Biochemist: What surface of the target does this nanobody cover? The target is an HTH asnC-type domain-containing protein.

Target sequence: MSLLHGLDELDLKILFELTKDGHITVPLLSKKLGSNASVLYSRIKRLERRKLIKKFTIDIDDSLLGINVKATVGINRDPKLKVEIHKKLMEVSAIISISEVTGRFDIMMQVHTKDLEELHMVVIDKIGKIDGIQNTETFVELQKTDKDPFYLINDTKI

Starting nanobody sequence: QVQLQESGGGSVQAGGSLKLSCAASGRTFIVGAMGWFRQAPGQDREFVATIFRSGRTRYADSVKGRFTISRDNAKNTGYLQMNSLKPEDTAVYYCAAFVSYRNNPFTFRNYWGQGTQVTVSS

Predicted complex (target, then binder):
């Protein structure tokens, strides 16, 4: 019986395996799950049509591209200039994501650069000069560990 | 917690020179980068120059060859020597610093000075 809205146990197994290897072939997936390959293909296409699978993408080792510094940058900003600030932040290529948040900061960003000097320049020159930016705090990522989302693990036992 | 104090602004004729200073004060800290920005009336704040703790420098194209940034790490003070000044250099000049503390060397904060007026008459 489905554990999530409209999904059955096979759908969850497919999603879990695809999060591990989105390039997995349907024959190999069939072997791993003990399910017919044409059924799996049909299920995957249905999950795509429903937009539950939004896209297939890749995970890149950015250090091999010379990106050796990752940081989170928190800012406060003048709410009167919110739209203008967002537009200018979108123009900063080193910013990878922008989140409007609750709490001490108004905006939290992920910033990727080649080195610490480039990070300083991005924060001071590209971000800090924007009219309406008030407080800025930068947290250099020392290590990152990702875990599997609990809701994709096909094990309902606690 | 860190305070920046600009000095050295003023009025000068075109072709003249000024030297701006920015002194950083506060509790135990390290200035990773220090820079200068300027804002003319009705215009966006623009980058002028930055100097890193390593001594490496960067300049806006509009000031290359005319302005020289330097720093004295012992005094936590940065300097902007402005030569061959033009009327278009007229602006409020702001010092900015990218600062960490000894007990948390991987967390940085930006601080800004209050600004100092530079006016260049033709």

Structural biologist: It covers a helical stretch and a neighbouring strand. The binder's CDR2 and framework lie against the target's helical face, from Glu117 to Lys129, while CDR3 pairs backbone to backbone with the target strand from Thr136 to Val140. The structures and binding outcomes are all predictions, with no experimental measurements behind them.

Biochemist: For the first round, how do you rate F98G as a change to the binder?

Structural biologist: Beneficial, the predictions say, so this becomes the parent, the design that further mutations build on. Phe98 in CDR3 rests against target His120, Val123, Ile124 and Thr138, whereas glycine only grazes Ile124. Binder Phe108 now settles against target His120 and Thr138 and leaves Val140, which suggests that the ring at 98 was crowding it.

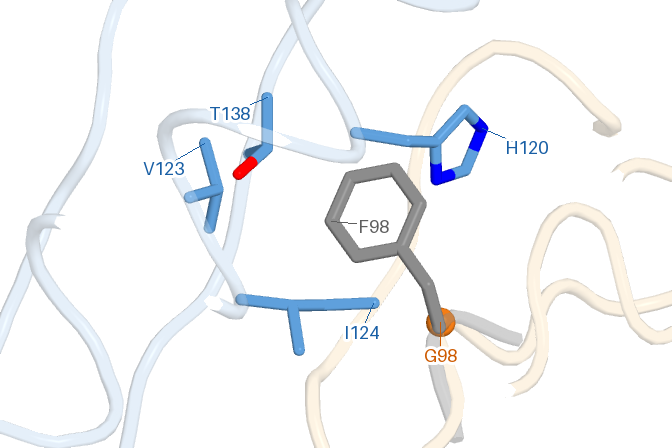
F98G beside target His120, Val123, Ile124 and Thr138, with the old side chain gray, the new one orange and target residues blue. Dashes in these pictures mark polar contacts in a single prediction; the text follows the consensus of the predictions, so the two can differ.

Biochemist: Does G32L/R56K/R58H/R109S leave affinity intact?

Structural biologist: No, predicted affinity drops sharply. Binder Leu32 and His58 lean more fully on target His120 and Met121, and Lys56 keeps the salt bridge to target Glu117. In CDR3, however, Ser109 hardly reaches target Glu137, where arginine was packed. That loss may matter, but the mutations come together, so none can be singled out.

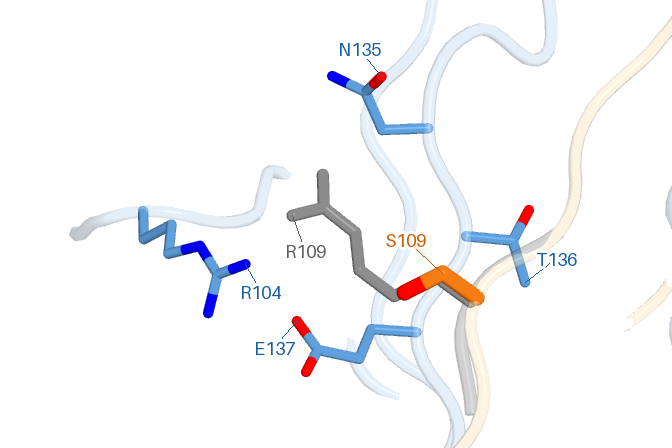
R109S with target Arg104, Asn135, Thr136 and Glu137.

Biochemist: True or false: S54R/R58M/F108I/N110T strengthens binding.

Structural biologist: False; predicted binding gets far weaker, and the nanobody cannot be placed reliably. In the parent, Ser54 hydrogen-bonds to target Glu117, while binder Phe108 and Asn110 pair with the target strand at Thr138 and Thr136. Disturbing CDR2 and CDR3 together plausibly loosens both footholds.

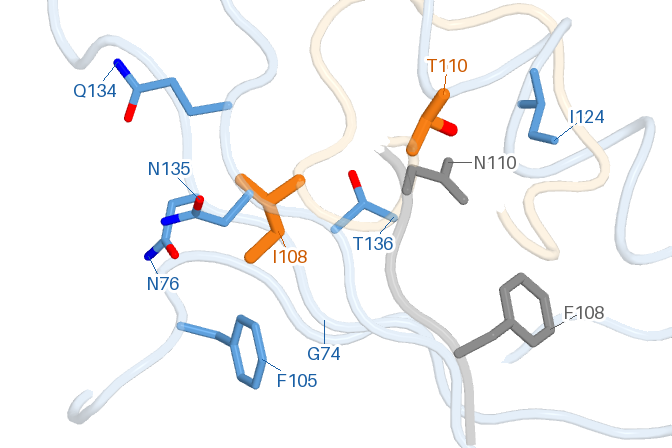
F108I/N110T overlaid on the parent's pose, near target residues including Ile124, Gln134, Asn135 and Thr136.

Biochemist: Does Y101R leave binding intact?

Structural biologist: No, it severely impairs modelled binding. Neither tyrosine nor arginine at this CDR3 position holds a lasting contact with the target. Framework Trp112 of the binder loses touch with target Lys129, but the contacts don't explain so large a drop.

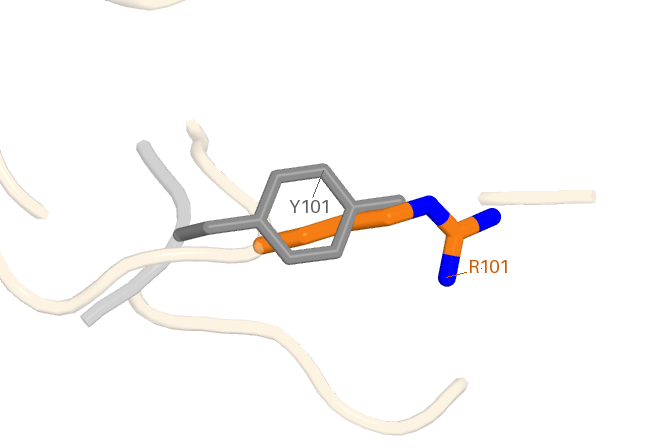
Y101R, with no target residue near enough to draw.

Biochemist: Does F108Y reduce affinity for the target?

Structural biologist: Yes, it greatly reduces predicted affinity, leaving no trustworthy bound arrangement. The parent's Phe108 nestles among target Leu119, His120 and Thr138. Tyrosine adds only a hydroxyl, so I infer that this pocket lacks either room for it or a partner to repay the cost of burying it.

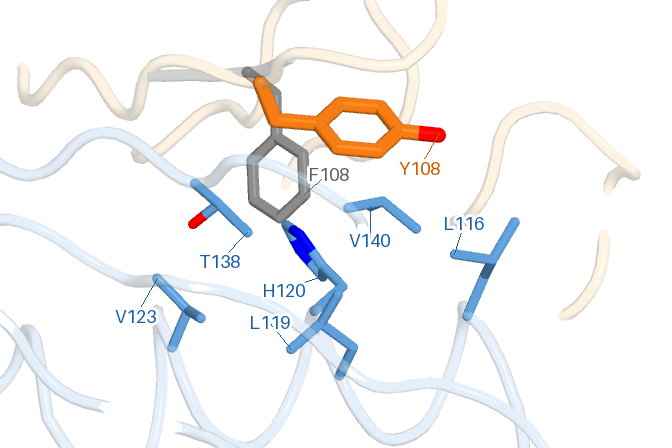
F108Y among target Leu116, Leu119, His120, Val123, Thr138 and Val140.

Biochemist: Does G32L/S54L/G98E/F108W weaken the interaction?

Structural biologist: Yes, the computed interaction is much weaker, and its geometry is uncertain. Binder Leu54 lacks the hydroxyl that bonds to target Glu117, and binder Trp108 and Glu98 add bulk and charge near a largely nonpolar patch. Any of these mutations, or G32L, could contribute.

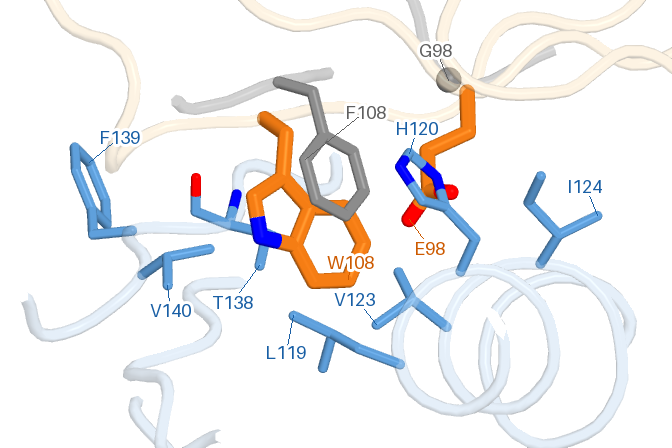
F108W/G98E overlaid on the parent's pose, near target residues including Leu119, His120, Ile124 and Thr138.

Biochemist: How would you rate A33W?

Structural biologist: Harmful, according to the prediction. Ala33 in CDR1 touches target His120; tryptophan adds a hydrogen bond to it and reaches target Ile124. Meanwhile binder Trp112 comes away from target Lys129. Perhaps the rigid ring shifts its neighbours, costing more than the local contacts gain.

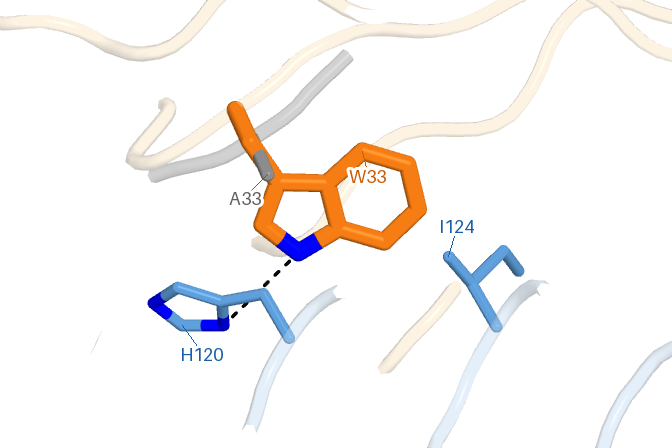
A33W beside target His120 and Ile124.

Biochemist: Does G98D leave affinity unchanged?

Structural biologist: No, predicted affinity actually increases, and this is the new parent. Where glycine only brushed target Ile124, Asp98 lies against both Ile124 and His120 and hydrogen-bonds to the histidine, a natural partner for a carboxylate. Binder Tyr101 also gains packing and a hydrogen bond with target Glu137, so some of the benefit may be indirect.

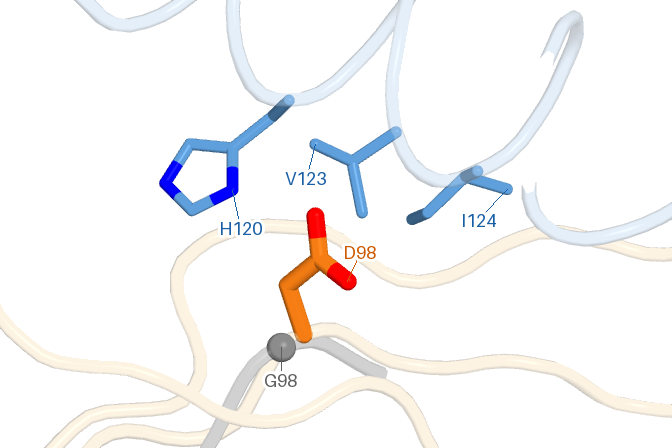
G98D with target His120, Val123 and Ile124.

Biochemist: True or false: F52Y/D98S/Y101L/F106S strengthens binding.

Structural biologist: False; binding is predicted to be much weaker. Binder Ser98 still hydrogen-bonds to target His120, but neither it nor Tyr52 packs against that ring. Binder Leu101 lets go of target Glu137. Binder Ser106 keeps the backbone bond to target Val140 while losing the phenylalanine's packing with Leu116 and Val140. The accumulated loss of packing is a plausible cause.

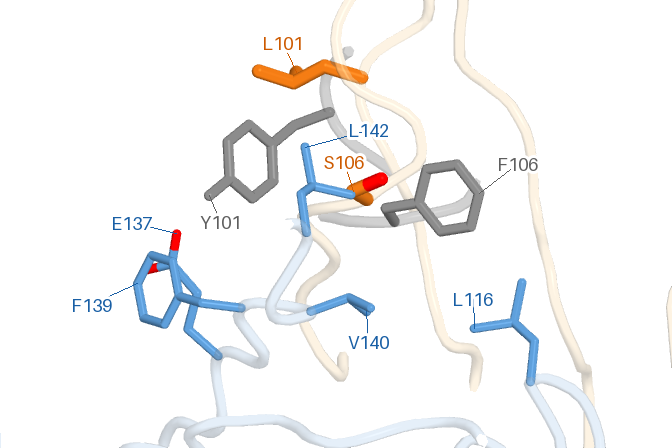
F106S/Y101L with target Leu116, Glu137, Phe139, Val140 and Leu142.

Biochemist: Does R109K leave binding intact?

Structural biologist: No, it impairs predicted binding. Binder Arg109 forms a salt bridge with target Glu137, despite sitting near the target's positive Arg104. Lysine still touches the glutamate but loses the bridge. Charge alone seems insufficient; arginine's reach and broad guanidinium group probably matter.

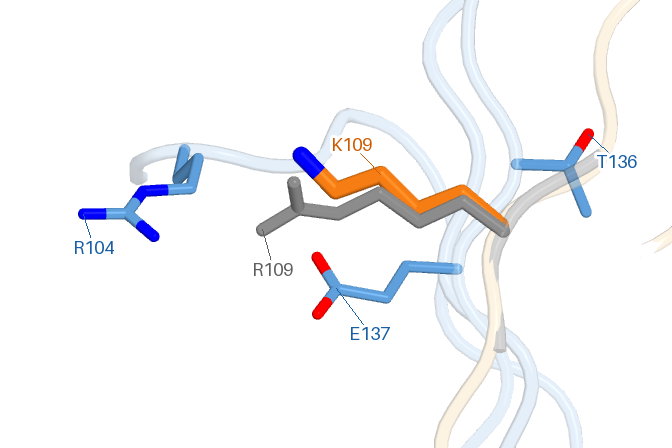
R109K near target Arg104, Thr136 and Glu137.

Biochemist: Does G32D/A33M/R56N/Y101R reduce affinity?

Structural biologist: No, it raises computed affinity, and the whole set passes into the parent. In CDR1, Asp32 presses on target His120, and flexible Met33 spans His120 and Ile124. In CDR2, Asn56 trades a salt bridge with target Glu117 for a hydrogen bond and packing. Binder Ala96 and Asn110 now meet target Ile124 as Asp98 leaves it.

Binder Arg101 gives up tyrosine's hold on target Glu137. Y101R alone was very harmful in an earlier parent, so either its context has changed or the others outweigh it. No single mutation can take the credit.

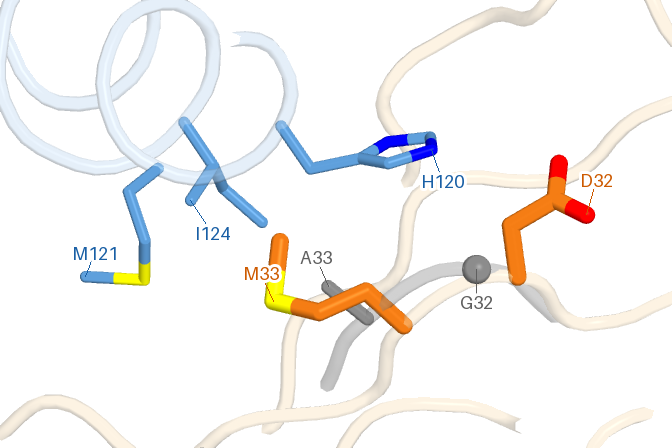
A33M/G32D beside target His120, Met121 and Ile124.

Biochemist: Does T28G weaken the interaction?

Structural biologist: No, the modelled interaction is essentially unaffected. This CDR1 position has no persistent contact with the target as either threonine or glycine, which fits that result. The parent keeps Thr28.

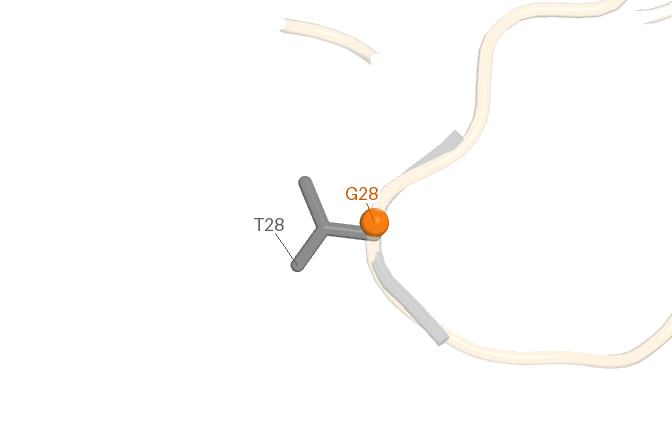
T28G, with no target residue within drawing range.

Biochemist: Rate F52L/D98E/F106L/N110H for its effect on binding.

Structural biologist: Very harmful, by prediction. Binder Leu52 loses target Met121, and binder His110 loses asparagine's hydrogen bonds to target Thr136. Binder Glu98 still bonds to target His120, and Leu106 to the backbone of target Val140. The disturbance appears to spread, though: binder Ser54 releases target Glu117, and Phe108 slides from target Leu119 and Val123 toward Val140.

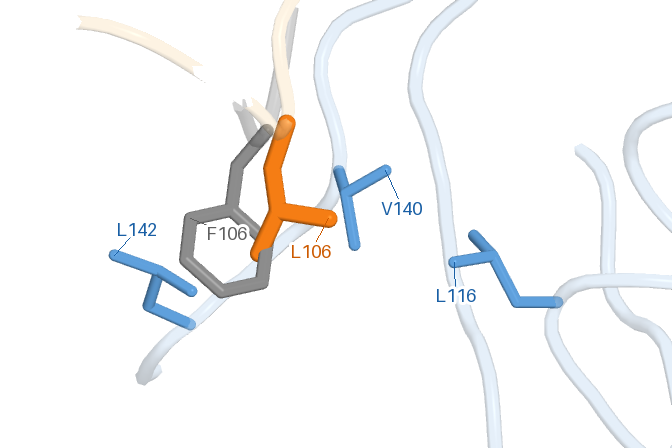
F106L with target Leu116, Val140 and Leu142.

Biochemist: Does R102E leave affinity intact?

Structural biologist: Yes, predicted affinity is intact. Neither side chain at this CDR3 position steadily engages the target, which may be why even a charge reversal makes little difference. Arg102 stays in the parent.

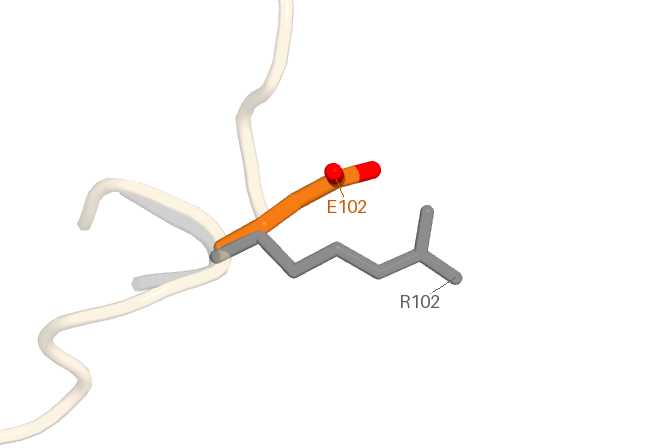
R102E, with no target residue close enough to show.

Biochemist: True or false: N110K strengthens binding.

Structural biologist: False; computed binding gets weaker. Binder Asn110 hydrogen-bonds to target Thr136 through both its side chain and its backbone. Lysine has a backbone bond there and reaches target Gly128, but the side-chain bond is gone. Binder Phe108 also slips off target Leu119, and Phe37 off target Lys129. The short amide seems the better fit.

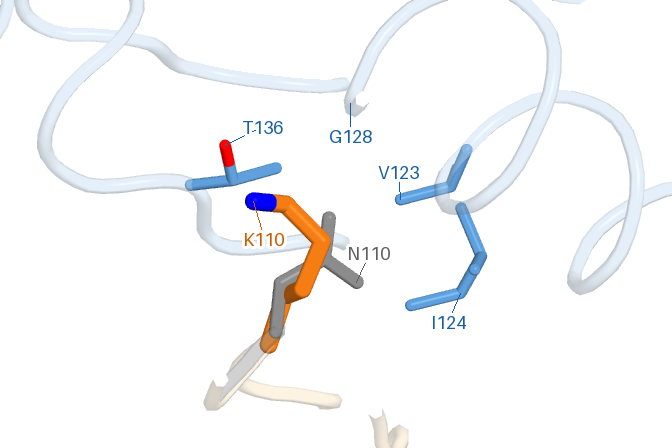
N110K among target Val123, Ile124, Gly128 and Thr136.

Biochemist: Does M33Q/F52H/F108S/R109N leave binding intact?

Structural biologist: No, it badly impairs predicted binding, and no dependable complex emerges. Polar groups replace the binder's hydrophobic Met33, Phe52 and Phe108, which cover the target helix, and the arginine that bridges to target Glu137 disappears. Too much support is probably lost at once.

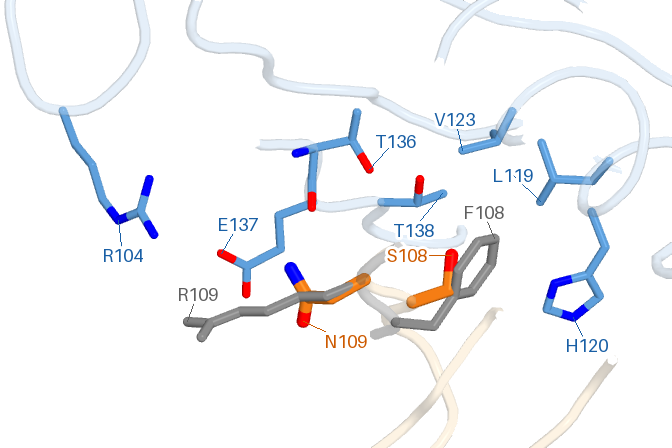
F108S/R109N overlaid on the parent's pose, near target residues including Leu119, His120, Glu137 and Thr138.

Biochemist: Does D98K reduce affinity?

Structural biologist: Yes, it reduces expected affinity steeply. Lysine lies against target His120 and Ile124 but loses aspartate's hydrogen bond to the histidine, and binder Phe108 withdraws from target Leu119 and Val123. A positive charge is probably hard to accommodate in this partly nonpolar spot.

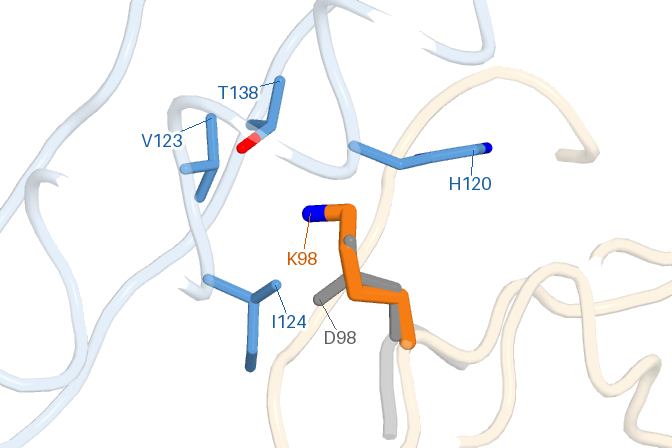
D98K with target His120, Val123, Ile124 and Thr138.

Biochemist: Does D98L weaken the interaction?

Structural biologist: No, the predicted interaction is about the same, and the parent keeps Asp98. Leucine also forfeits the hydrogen bond to target His120, but sets a nonpolar side chain against His120 and Ile124. That packing may compensate, as may a new bond from binder Asn110 to the backbone of target Val123. The bond to histidine thus looks replaceable.

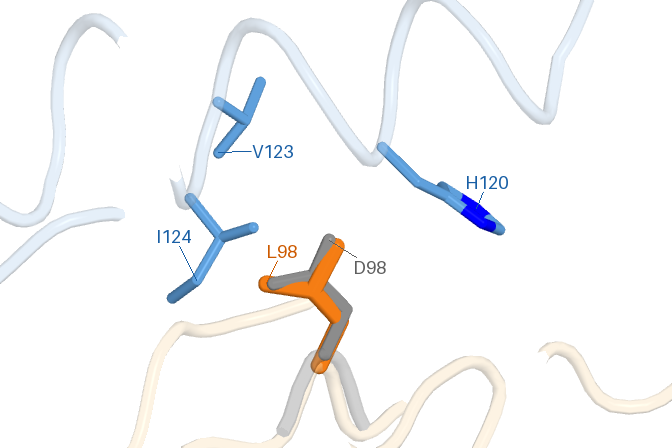
D98L beside target His120, Val123 and Ile124.

Biochemist: Which design comes out best overall?

Structural biologist: The one carrying G32D/A33M/R56N/F98D/Y101R relative to the start. It is predicted to bind far better than the starting nanobody, with a confidently modelled interface.

Final sequence: QVQLQESGGGSVQAGGSLKLSCAASGRTFIVDMMGWFRQAPGQDREFVATIFRSGNTRYADSVKGRFTISRDNAKNTGYLQMNSLKPEDTAVYYCAADVSRRNNPFTFRNYWGQGTQVTVSS

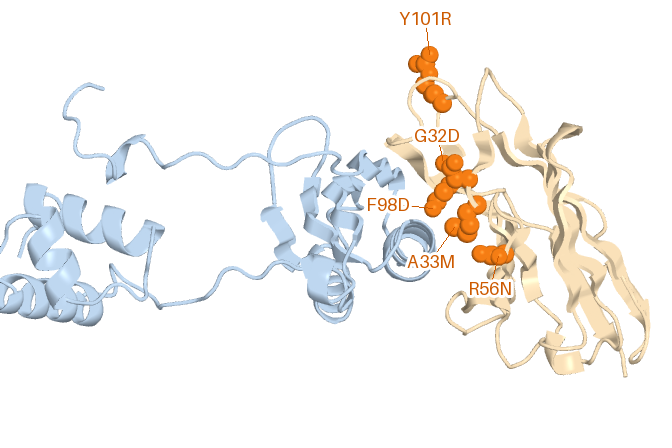
The whole final complex, with the target pale blue, the binder pale orange and side chains that differ from the start as orange spheres.

Biochemist: So what does this target want from a binder?

Structural biologist: The predictions favor a CDR3 that pairs with the target strand from Thr136 to Val140. Along it, the binder does best with Phe108 in the pocket of target Leu119, His120, Val123 and Thr138, Arg109 bridging to target Glu137, and Asn110 bonding to target Thr136. At binder position 98, beside target His120, aspartate and leucine serve about equally.

The favored design also covers target Met121 and Ile124 with hydrophobic side chains such as Met33, Phe37, Phe47 and Phe52, offers polar Ser54 and Asn56 to target Glu117, and lays Phe106 on target Val140 and Leu142. The individual worth of those residues is less certain.

The predictions argue against tyrosine at binder position 108, lysine at 98, 109 or 110, and bulky rings such as phenylalanine at 98 or tryptophan at 33. Binder positions 28 and 102 tolerate the mutations tried, but position 101 warns against assuming that a residue without target contacts is free to change.